Biochemist: The target is large ribosomal subunit protein bL21, from bacteria. The site mixes acidic, basic and greasy side chains across strands and loops. How does an antibody Fv complement such a patchwork?

The target sequence: MLAVIELGGNQFTVKVGDVIDVKKQDKEVNATITTQALLISDEEGKDTKVGTPTIGGSKVELKVLEQLKGEKVRVFKMKSKKRHMKNRGFRPHITKLEILSIA

The starting Fv, numbered sequentially along each chain: VH: EVQLVESGGGLVQPGGSLRLSCAASGFTLNNQSMHWVRQAPGKGLEWVAYIRANTGRIDYADSVKGRFTISADTSKNTAYLQMNSLRAEDTAVYYCAREYTVTDSSSGGGFDYWGQGTLVTVSS VL: DIQMTQSPSSLSASVGDRVTITCRASQDKYSSKAWYQQKPGKAPKLLIYSASKLQSGVPSRFSGSGSGTDFTLTISSLQPEDFATYYCQQMYVNRSTFGQGTKVEIK

A model of the two together, with the target as the first chain:
């Protein structure tokens, strides 16, 4: 079973047991995040449910594994001031999440 | 009502093996993070192993890695700890515990339910 | 792994005293913190989770505080039934580490 979810302004295609890196979620390590899926499908794509934008009644649970402190790691310096703001590789705070369940 | 019941402890010689069981009731073990924690006589608590059956995620303390294997049989709602190559320092009461996940919370939980423990004695 | 250093290893106090037990984590990784009470021959009992949140059924004389690396369990007015050993715990990336314990004796 696959799901597409949105966290921190990005979409992720996930299965139970996957680990993803997202923008910082304001939660303690071992806390749970619950979100609705945008899409749920079998792995072959035969039985696909698509949300508008989310699937009502769907539930994806994620566990916070790590909170990475970006402040102790040197942030990339910009090489171009105009266009590089969105592409700086600026990731001072990352939350690592494990997919616990898709329902 | 949530309950955890350990079994399978006993006396074993060094180098021997035992399998511990943790029978769960009042919840579905498959969807919960489960742990083994041990306590040597007169000593403190030592975390041993982790399993979450539905994700397949497993981890071990360095002191037991390679010798102990955690597993689960979800049809029996039971977790297991296979202990091989036992040493005198493995002598302890072994507890299984459930990691409580607080739904819709910014907080992680602790181990909210523990079994009564089962004694493992490794002695010649 | 994050080491948890607990202090003191033992203490004696009178009924009604305020008791403070401290725990220091070797690193600040935003790990989850808990406190347990254990009486002889019994399994540990969860008192405090998330550093400061009281578990259901635990008397309000127990409280937890702290952030970063320093954490405290306080018993505001010690009762005879509080004779026990207390453990701090951290949880990080599905792994746990316990402090070495504090034995509380009541006189």
């Amino acid at each position: 079973m696959l799901a597409v979810i949105e966290l921190g302004g990005n979409q992720f295609t996930v299965k139970v047991g996957d680990v993803i890196d997202v923008k910082k979620q304001d939660k303690e390590v071992n806390a749970t995040i619950t979100t609705q899926a945008l899409l749920i499908s079998d792995e072959e794509g035969k039985d696909t449910k698509v949300g508008t934008p989310t699937i009502g009644g769907s539930k994806v649970e994620l566990k916070v594994l790590e909170q990475l402190k970006g402040e102790k790691v040197r942030v990339f310096k910009m090489k171009s001031k105009k266009r590089h703001m969105k592409n700086r590789g600026f990731r001072p705070h990352i939350t690592k999440l494990e997919i616990l369940s898709i329902a | 009502e949530v309950q955890l019941v350990e079994s399978g402890g006993g006396l074993v010689q060094p180098g021997g093996s035992l399998r511990l069981s943790c029978a769960a009731s009042g919840f579905t073990l498959n969807n919960q993070s489960m742990h083994w924690v041990r306590q040597a006589p007169g000593k403190g608590l030592e975390w041993v192993a982790y399993i979450r059956a539905n994700t397949g995620r497993i981890d071990y303390a360095d002191s037991v890695k390679g010798r102990f294997t955690i597993s689960a049989d979800t049809s029996k709602n039971t977790a297991y700890l296979q202990m091989n190559s036992l040493r005198a320092e493995d002598t302890a009461v072994y507890y299984c515990a459930r990691e409580y996940t607080v739904t819709d919370s910014s907080s992680g939980g602790g181990f909210d339910y523990w079994g009564q423990g089962t004694l493992v004695t490794v002695s010649s | 792994d994050i080491q948890m250093t607990q202090s003191p290893s033992s203490l004696s106090a009178s009924v009604g005293d305020r008791v403070t037990i401290t725990c220091r984590a070797s690193q600040d990784k935003y790990s989850s913190k808990a406190w347990y009470q254990q009486k002889p021959g019994k399994a540990p009992k969860l008192l405090i989770y998330s550093a400061s949140k009281l578990q259901s059924g635990v008397p309000s004389r127990f409280s937890g505080s702290g952030s970063g690396t320093d954490f405290t369990l306080t018993i505001s007015s010690l009762q005879p039934e509080d004779f026990a050993t207390y453990y701090c715990q951290q949880m990080y990336v599905n792994r746990s580490t316990f402090g070495q314990g504090t034995k509380v004796e009541i006189k």

Structural biologist: The structures and binding outcomes here are predictions, with no measured affinities behind them. We compare each variant with the reference, the best design so far.

Biochemist: Take heavy-chain Ser105Thr with Gly108Thr, in CDR-H3. The old residues only graze the target between Lys27 and Thr32. What is the consequence for binding?

Structural biologist: Predicted binding becomes weaker. Thr105 hydrogen-bonds through its backbone to target Lys27, and Thr108 rests against Glu28, Asn30 and Ala31, but light-chain Tyr92 stops packing on target Glu66. The branched side chains may shift the fit.

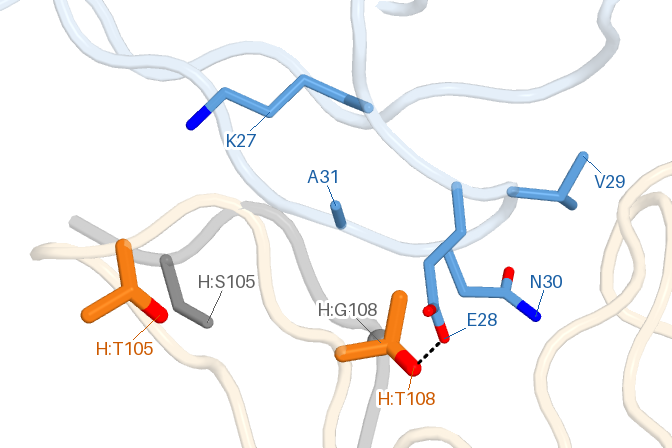
Heavy-chain Ser105Thr and Gly108Thr beside target Lys27 to Ala31, with old side chains gray, new ones orange and target residues blue. Only one of the repeated predictions is pictured each time, with dashes for its possible hydrogen bonds; the text goes by what most predictions agree on, which may be fewer bonds.

Biochemist: Now heavy-chain Gly108Lys with light-chain Tyr92His. That CDR-L3 tyrosine lies against target Val29 and Glu66, hydrogen-bonding to the latter. How would you characterise the outcome?

Structural biologist: Impaired binding, as modelled. His92 keeps the packing but loses the hydrogen bond, perhaps for lack of reach, and Lys108 merely brushes target Asn30. Either swap could be responsible.

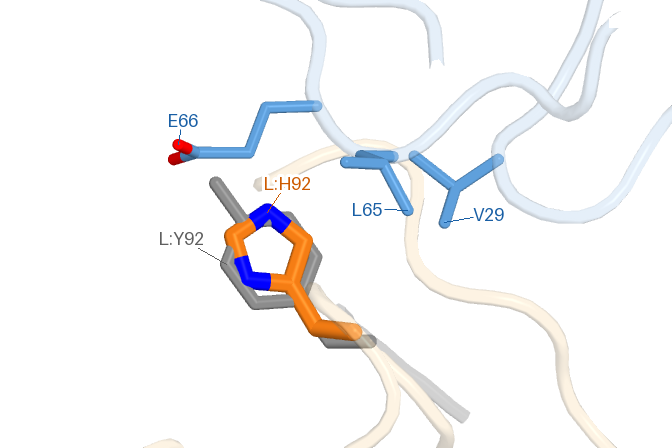
Light-chain Tyr92His near target Val29, Leu65 and Glu66.

Biochemist: Heavy-chain Ser33, in CDR-H1, hardly reaches target Lys63. Does Ser33Glu make a weaker binder?

Structural biologist: Yes, a weaker one is predicted. Glu33 forms a salt bridge with Lys63 but also sits near target Glu98, where repulsion may offset the gain.

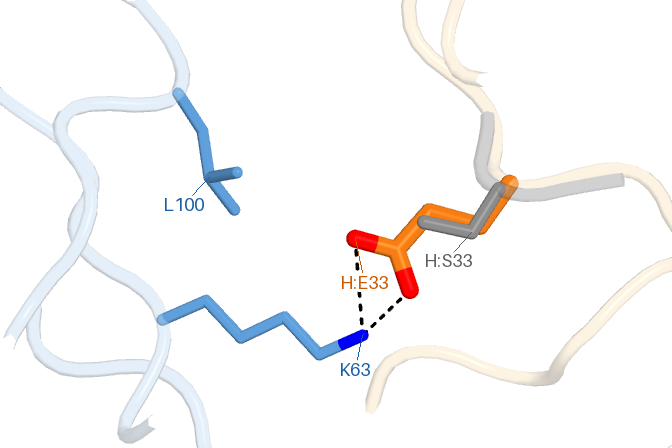
Heavy-chain Ser33Glu with target Lys63 and Leu100.

Biochemist: Light-chain Tyr30, in CDR-L1, leans on target Gln67, and Ser50, in CDR-L2, hydrogen-bonds to target Glu28. What does Tyr30Leu with Ser50Asn do?

Structural biologist: It greatly weakens predicted binding. Leu30 and Asn50 both keep those interactions, so the contacts leave the drop unexplained.

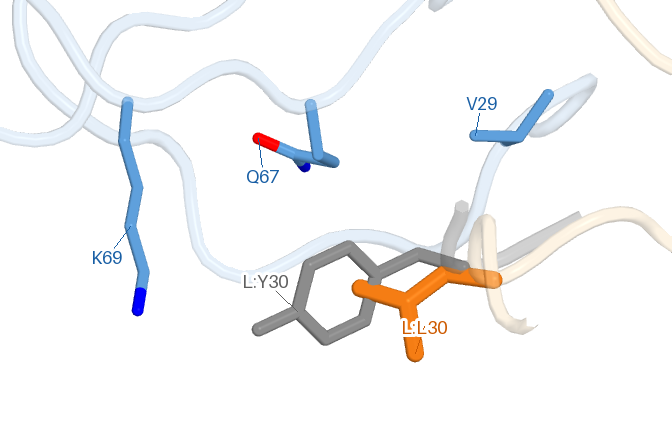
Light-chain Tyr30Leu near target Val29, Gln67 and Lys69.

Biochemist: Light-chain Asn94, in CDR-L3, hydrogen-bonds to target Lys63. Can you summarise the consequence of Asn94Val?

Structural biologist: Essentially unaltered binding is expected. Valine cannot make that bond and only skims target Asn30, Lys63 and Leu65. The bond appears dispensable, although contacts also rearrange around heavy-chain Thr55 and Arg57.

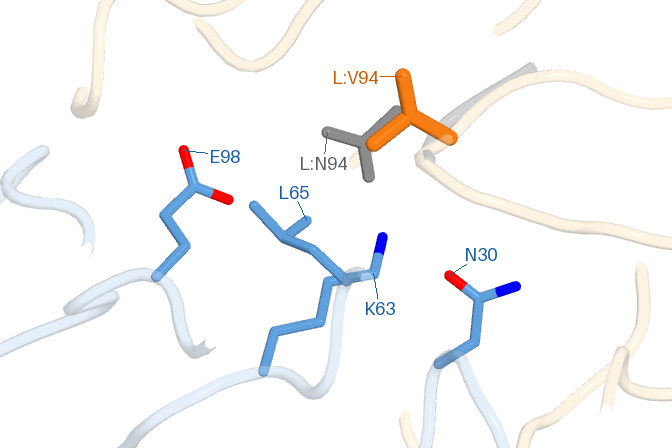
Light-chain Asn94Val with target Asn30, Lys63, Leu65 and Glu98.

Biochemist: Explain what heavy-chain Gly108Thr does with light-chain Tyr92Asn. The glycine is scarcely in contact, while the tyrosine engages target Val29 and Glu66.

Structural biologist: The pair severely impairs modelled binding. Thr108 packs against the target and hydrogen-bonds to the Asn30 backbone, but Asn92 gives up Glu66 and barely meets Val29. Losing the ring plausibly hurts, though threonine may share the blame.

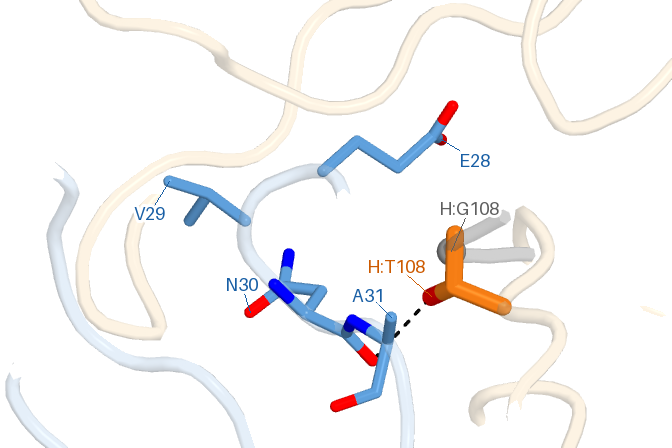
Heavy-chain Gly108Thr beside target Glu28 to Ala31.

Biochemist: Heavy-chain Ser106 pairs backbone to backbone with target Glu28. What follows from Ser106Lys?

Structural biologist: Predicted binding is about the same. The pairing survives, and Lys106 adds a salt bridge to target Asp26. That bridge may only repay the cost of shedding water and restraining a flexible side chain.

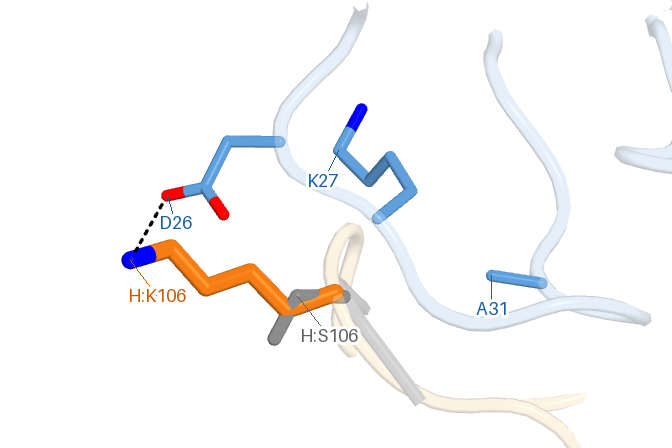
Heavy-chain Ser106Lys with target Asp26, Lys27 and Ala31.

Biochemist: Heavy-chain Asp104 has no lasting target contact, and Ser107 just brushes target Glu28 and Ala31. How would you characterise Asp104Ile with Ser107Thr?

Structural biologist: Computed binding is impaired. Ile104 finds no partner and Thr107 grazes target Thr32, while light-chain Tyr30 and Tyr92 let go of target Gln67 and Glu66. A reshaped CDR-H3 may disturb the light chain's seating.

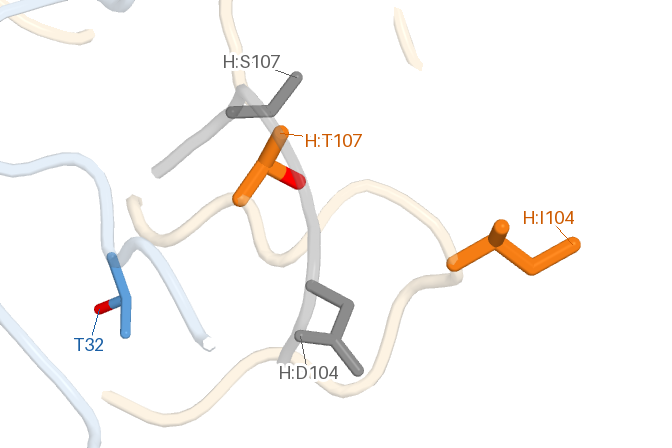
Heavy-chain Asp104Ile and Ser107Thr with target Thr32, the old binder overlaid on the new pose.

Biochemist: Heavy-chain Ser105 sits loosely by target Lys27, Ala31 and Thr32. Does Ser105Trp weaken the binder?

Structural biologist: Yes, in the prediction. Trp105 lies against target Lys27 and Ile33, but light-chain Tyr92 loses its hold on Glu66. Bulk here seems to buy local packing at a cost elsewhere.

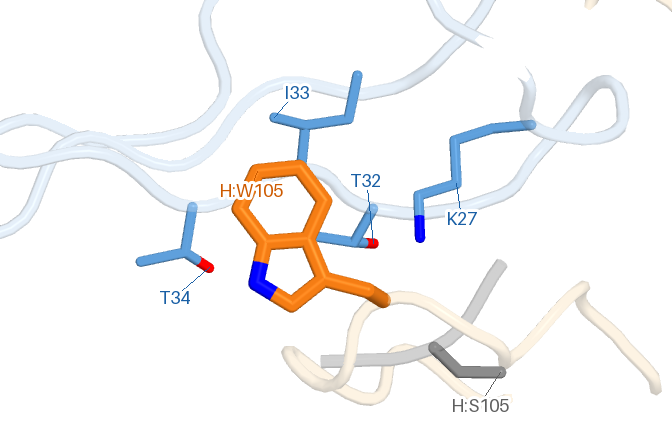
Heavy-chain Ser105Trp near target Lys27, Thr32, Ile33 and Thr34.

Biochemist: What does heavy-chain Ser33Glu do alongside light-chain Val93Gly? The serine is barely within reach of target Lys63, and the CDR-L3 valine rests on target Glu66.

Structural biologist: The pair strengthens predicted binding and becomes the reference. Glu33 bridges to Lys63, still near Glu98, and the Gly93 backbone hydrogen-bonds to target Asn30 and Lys63. Heavy-chain Glu99 gains a bond to Asn30, while light-chain Asn94 loses its bond to Lys63. Since Ser33Glu alone fares worse, glycine makes the difference here, probably by letting the backbone approach.

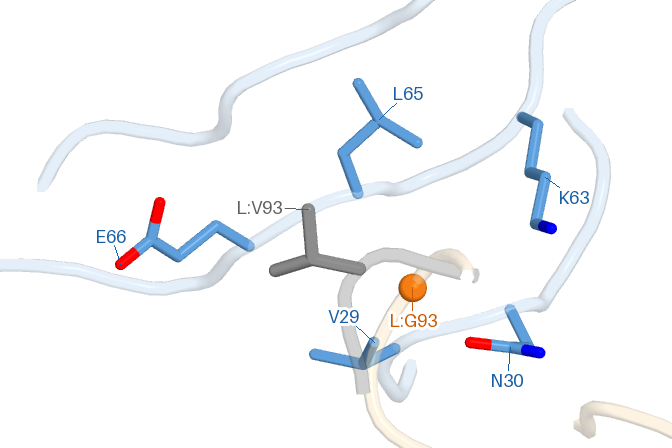
Light-chain Val93Gly with target Val29, Asn30, Lys63, Leu65 and Glu66.

Biochemist: Heavy-chain Arg57, in CDR-H2, hydrogen-bonds to the target Gly17 backbone and forms a salt bridge with Glu98; heavy-chain Ser107 makes only glancing contact. How would you summarise Arg57Lys with Ser107Trp?

Structural biologist: Sharply reduced binding, as computed. Lys57 keeps the Gly17 bond but loses the salt bridge, and Trp107 remains barely engaged. Arginine's broad guanidinium may serve both partners better, though the tryptophan could also be costly.

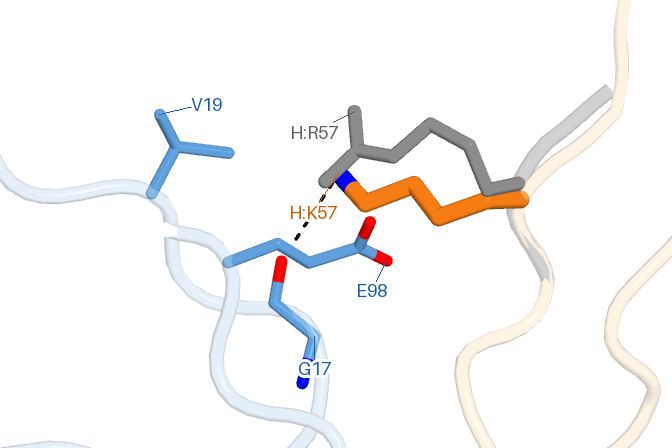
Heavy-chain Arg57Lys with target Gly17, Val19 and Glu98.

Biochemist: From those same contacts, explain what heavy-chain Arg57His with Ser107Ala does.

Structural biologist: It impairs expected binding. His57 holds target Gly17 but offers Glu98 a hydrogen bond in place of the salt bridge, and Ala107 hardly makes contact. Light-chain Gly93 also releases target Lys63. This again suggests the bridge matters, without isolating it.

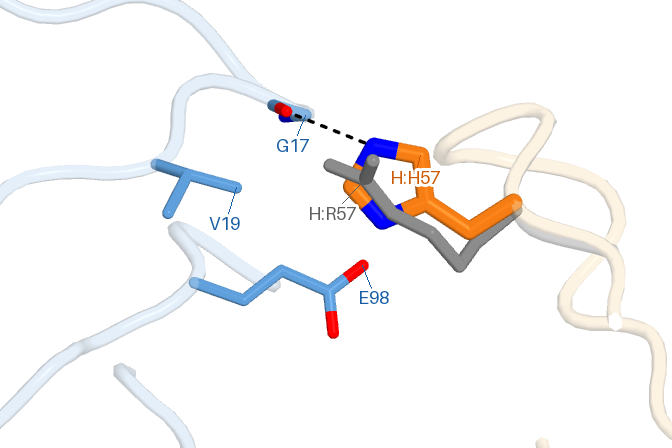
Heavy-chain Arg57His with target Gly17, Val19 and Glu98.

Biochemist: Light-chain Ser32 now hydrogen-bonds to target Glu28, and Tyr92 still holds target Val29 and Glu66. What is the consequence of Ser32Gly with Tyr92Ile?

Structural biologist: Modelled binding becomes weaker. Both replacements sit loosely, and heavy-chain Glu99 loses target Asn30, though light-chain Gly93 gains backbone pairing with target Leu65. Removing the hydroxyls that bond to the target's glutamates is a plausible cause.

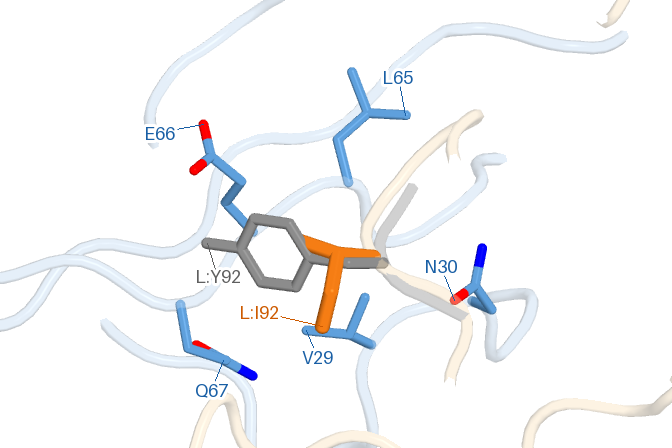
Light-chain Tyr92Ile near target Val29, Asn30 and Leu65 to Gln67.

Biochemist: Light-chain Ser31, in CDR-L1, skims target Glu28 and Val29. How would you characterise Ser31Lys?

Structural biologist: Badly impaired binding is predicted. Lys31 lies against Glu28 without forming a salt bridge, while light-chain Ser32 loses its bond to that glutamate and Tyr92 stops packing on Glu66. The lysine may disrupt an existing arrangement without satisfying its own charge.

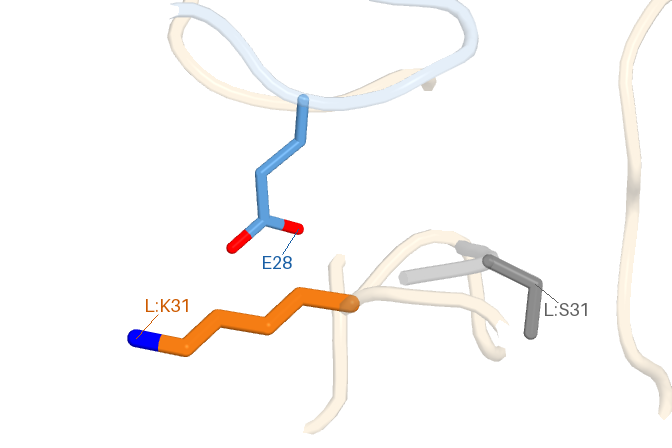
Light-chain Ser31Lys beside target Glu28, the old binder overlaid on the new pose.

Biochemist: Heavy-chain Glu99, in CDR-H3, has a salt bridge to target Lys63 and a hydrogen bond to Asn30. Does Glu99His make a weaker binder?

Structural biologist: No, predicted binding is roughly unchanged, so Glu99 stays. His99 simply packs against Asn30, while heavy-chain Asp104 gains hydrogen bonds to the backbone of target Thr32 and Thr34. Heavy-chain Glu33 also no longer crowds target Glu98. These changes may balance the losses.

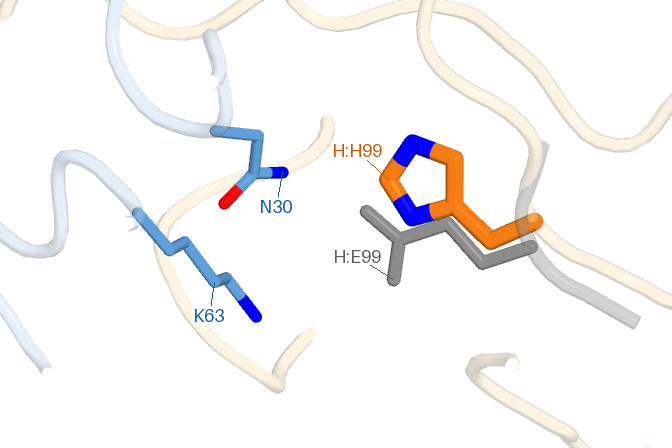
Heavy-chain Glu99His with target Asn30 and Lys63.

Biochemist: Heavy-chain Thr55, in CDR-H2, rests on target Gly17. What does Thr55Phe do?

Structural biologist: It weakens computed binding, although the ring spreads over target Val16, Gly17, Glu98 and Leu100. Covering a carboxylate with a nonpolar ring may cost more than the packing returns.

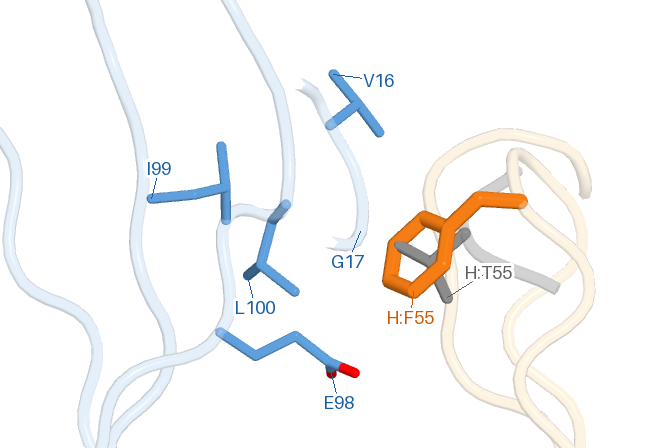
Heavy-chain Thr55Phe with target Val16, Gly17 and Glu98 to Leu100.

Biochemist: Heavy-chain Gly108 now hydrogen-bonds through its backbone to target Glu28, and light-chain Ser31 lightly touches Glu28 and Val29. Can you summarise Gly108Ala with Ser31Tyr?

Structural biologist: Enhanced binding is predicted, and both swaps enter the reference. Ala108 keeps the bond and nestles against target Glu28 and Asn30. Tyr31 covers target Val29, while light-chain Tyr92 stops packing on Val29 and Glu66. A methyl may fit where larger groups do not, and a ring suits the greasy valine, but the credit cannot be divided.

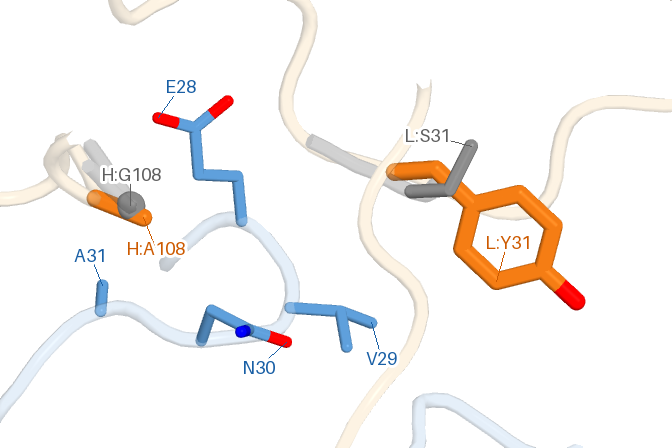
Heavy-chain Gly108Ala and light-chain Ser31Tyr beside target Glu28 to Ala31.

Biochemist: In this reference, light-chain Asn94 again hydrogen-bonds to target Lys63. Explain what Asn94Thr does.

Structural biologist: It enhances predicted binding and is kept. Thr94 has no persistent target contact; light-chain Met91 gains packing on target Asn30, and Gly93 loses its bond to Lys63. The contacts do not clearly explain the gain. Valine is neutral in an earlier background, so branching alone is an unconvincing explanation.

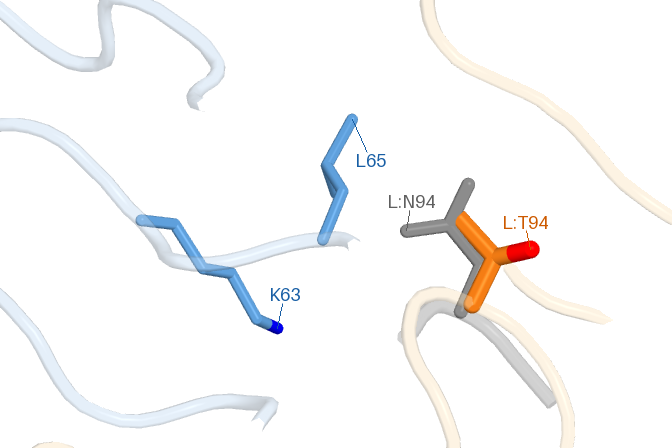
Light-chain Asn94Thr with target Lys63 and Leu65.

Biochemist: Which design comes out best overall?

Structural biologist: That one, carrying heavy-chain Ser33Glu and Gly108Ala with light-chain Ser31Tyr, Val93Gly and Asn94Thr. It is predicted to bind far better than the start, with a confidently modelled interface.

Its sequence: VH: EVQLVESGGGLVQPGGSLRLSCAASGFTLNNQEMHWVRQAPGKGLEWVAYIRANTGRIDYADSVKGRFTISADTSKNTAYLQMNSLRAEDTAVYYCAREYTVTDSSSAGGFDYWGQGTLVTVSS VL: DIQMTQSPSSLSASVGDRVTITCRASQDKYYSKAWYQQKPGKAPKLLIYSASKLQSGVPSRFSGSGSGTDFTLTISSLQPEDFATYYCQQMYGTRSTFGQGTKVEIK

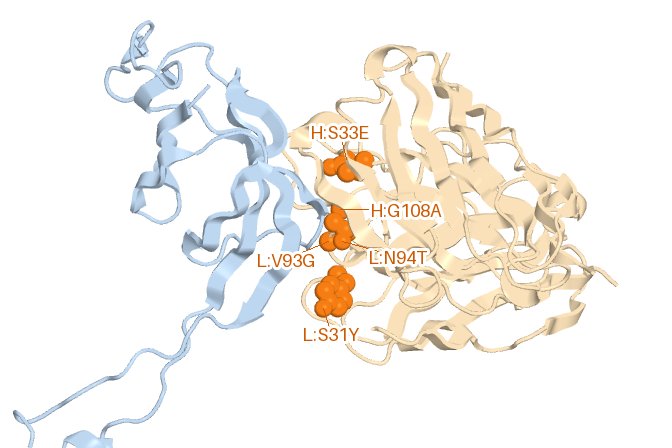
The final complex, with the target pale blue, the binder pale orange and side chains that differ from the start as orange spheres.

Biochemist: So what does this target want from a binder?

Structural biologist: Along the target's Lys27 to Asn30 stretch, the predictions favor backbone hydrogen bonds and close packing. That means small residues at heavy-chain 105 and 108, backbone pairing from heavy-chain 106, and glycine at light-chain 93. Light-chain Ser32 and Ser50 offer hydroxyls to target Glu28, Tyr31 covers Val29, and Tyr30 reaches Lys24 and Gln67. Threonine is favored at light-chain 94, apparently indirectly.

On the strands, they favor heavy-chain Arg57 spanning target Gly17 and Glu98, a compact Thr55 beside it, and Arg52 and Asn54 on target Leu100. Heavy-chain Glu33 and Glu99 meet target Lys63, though Glu33 is favored only alongside light-chain Gly93, and Glu99 is replaceable.

They disfavor large rings at heavy-chain 55 and 105, and lysine at light-chain 31. Replacing light-chain Tyr92 also fares poorly, although only in paired swaps, and it is not among the final contacts. An added salt bridge or broader packing does not by itself ensure stronger predicted binding.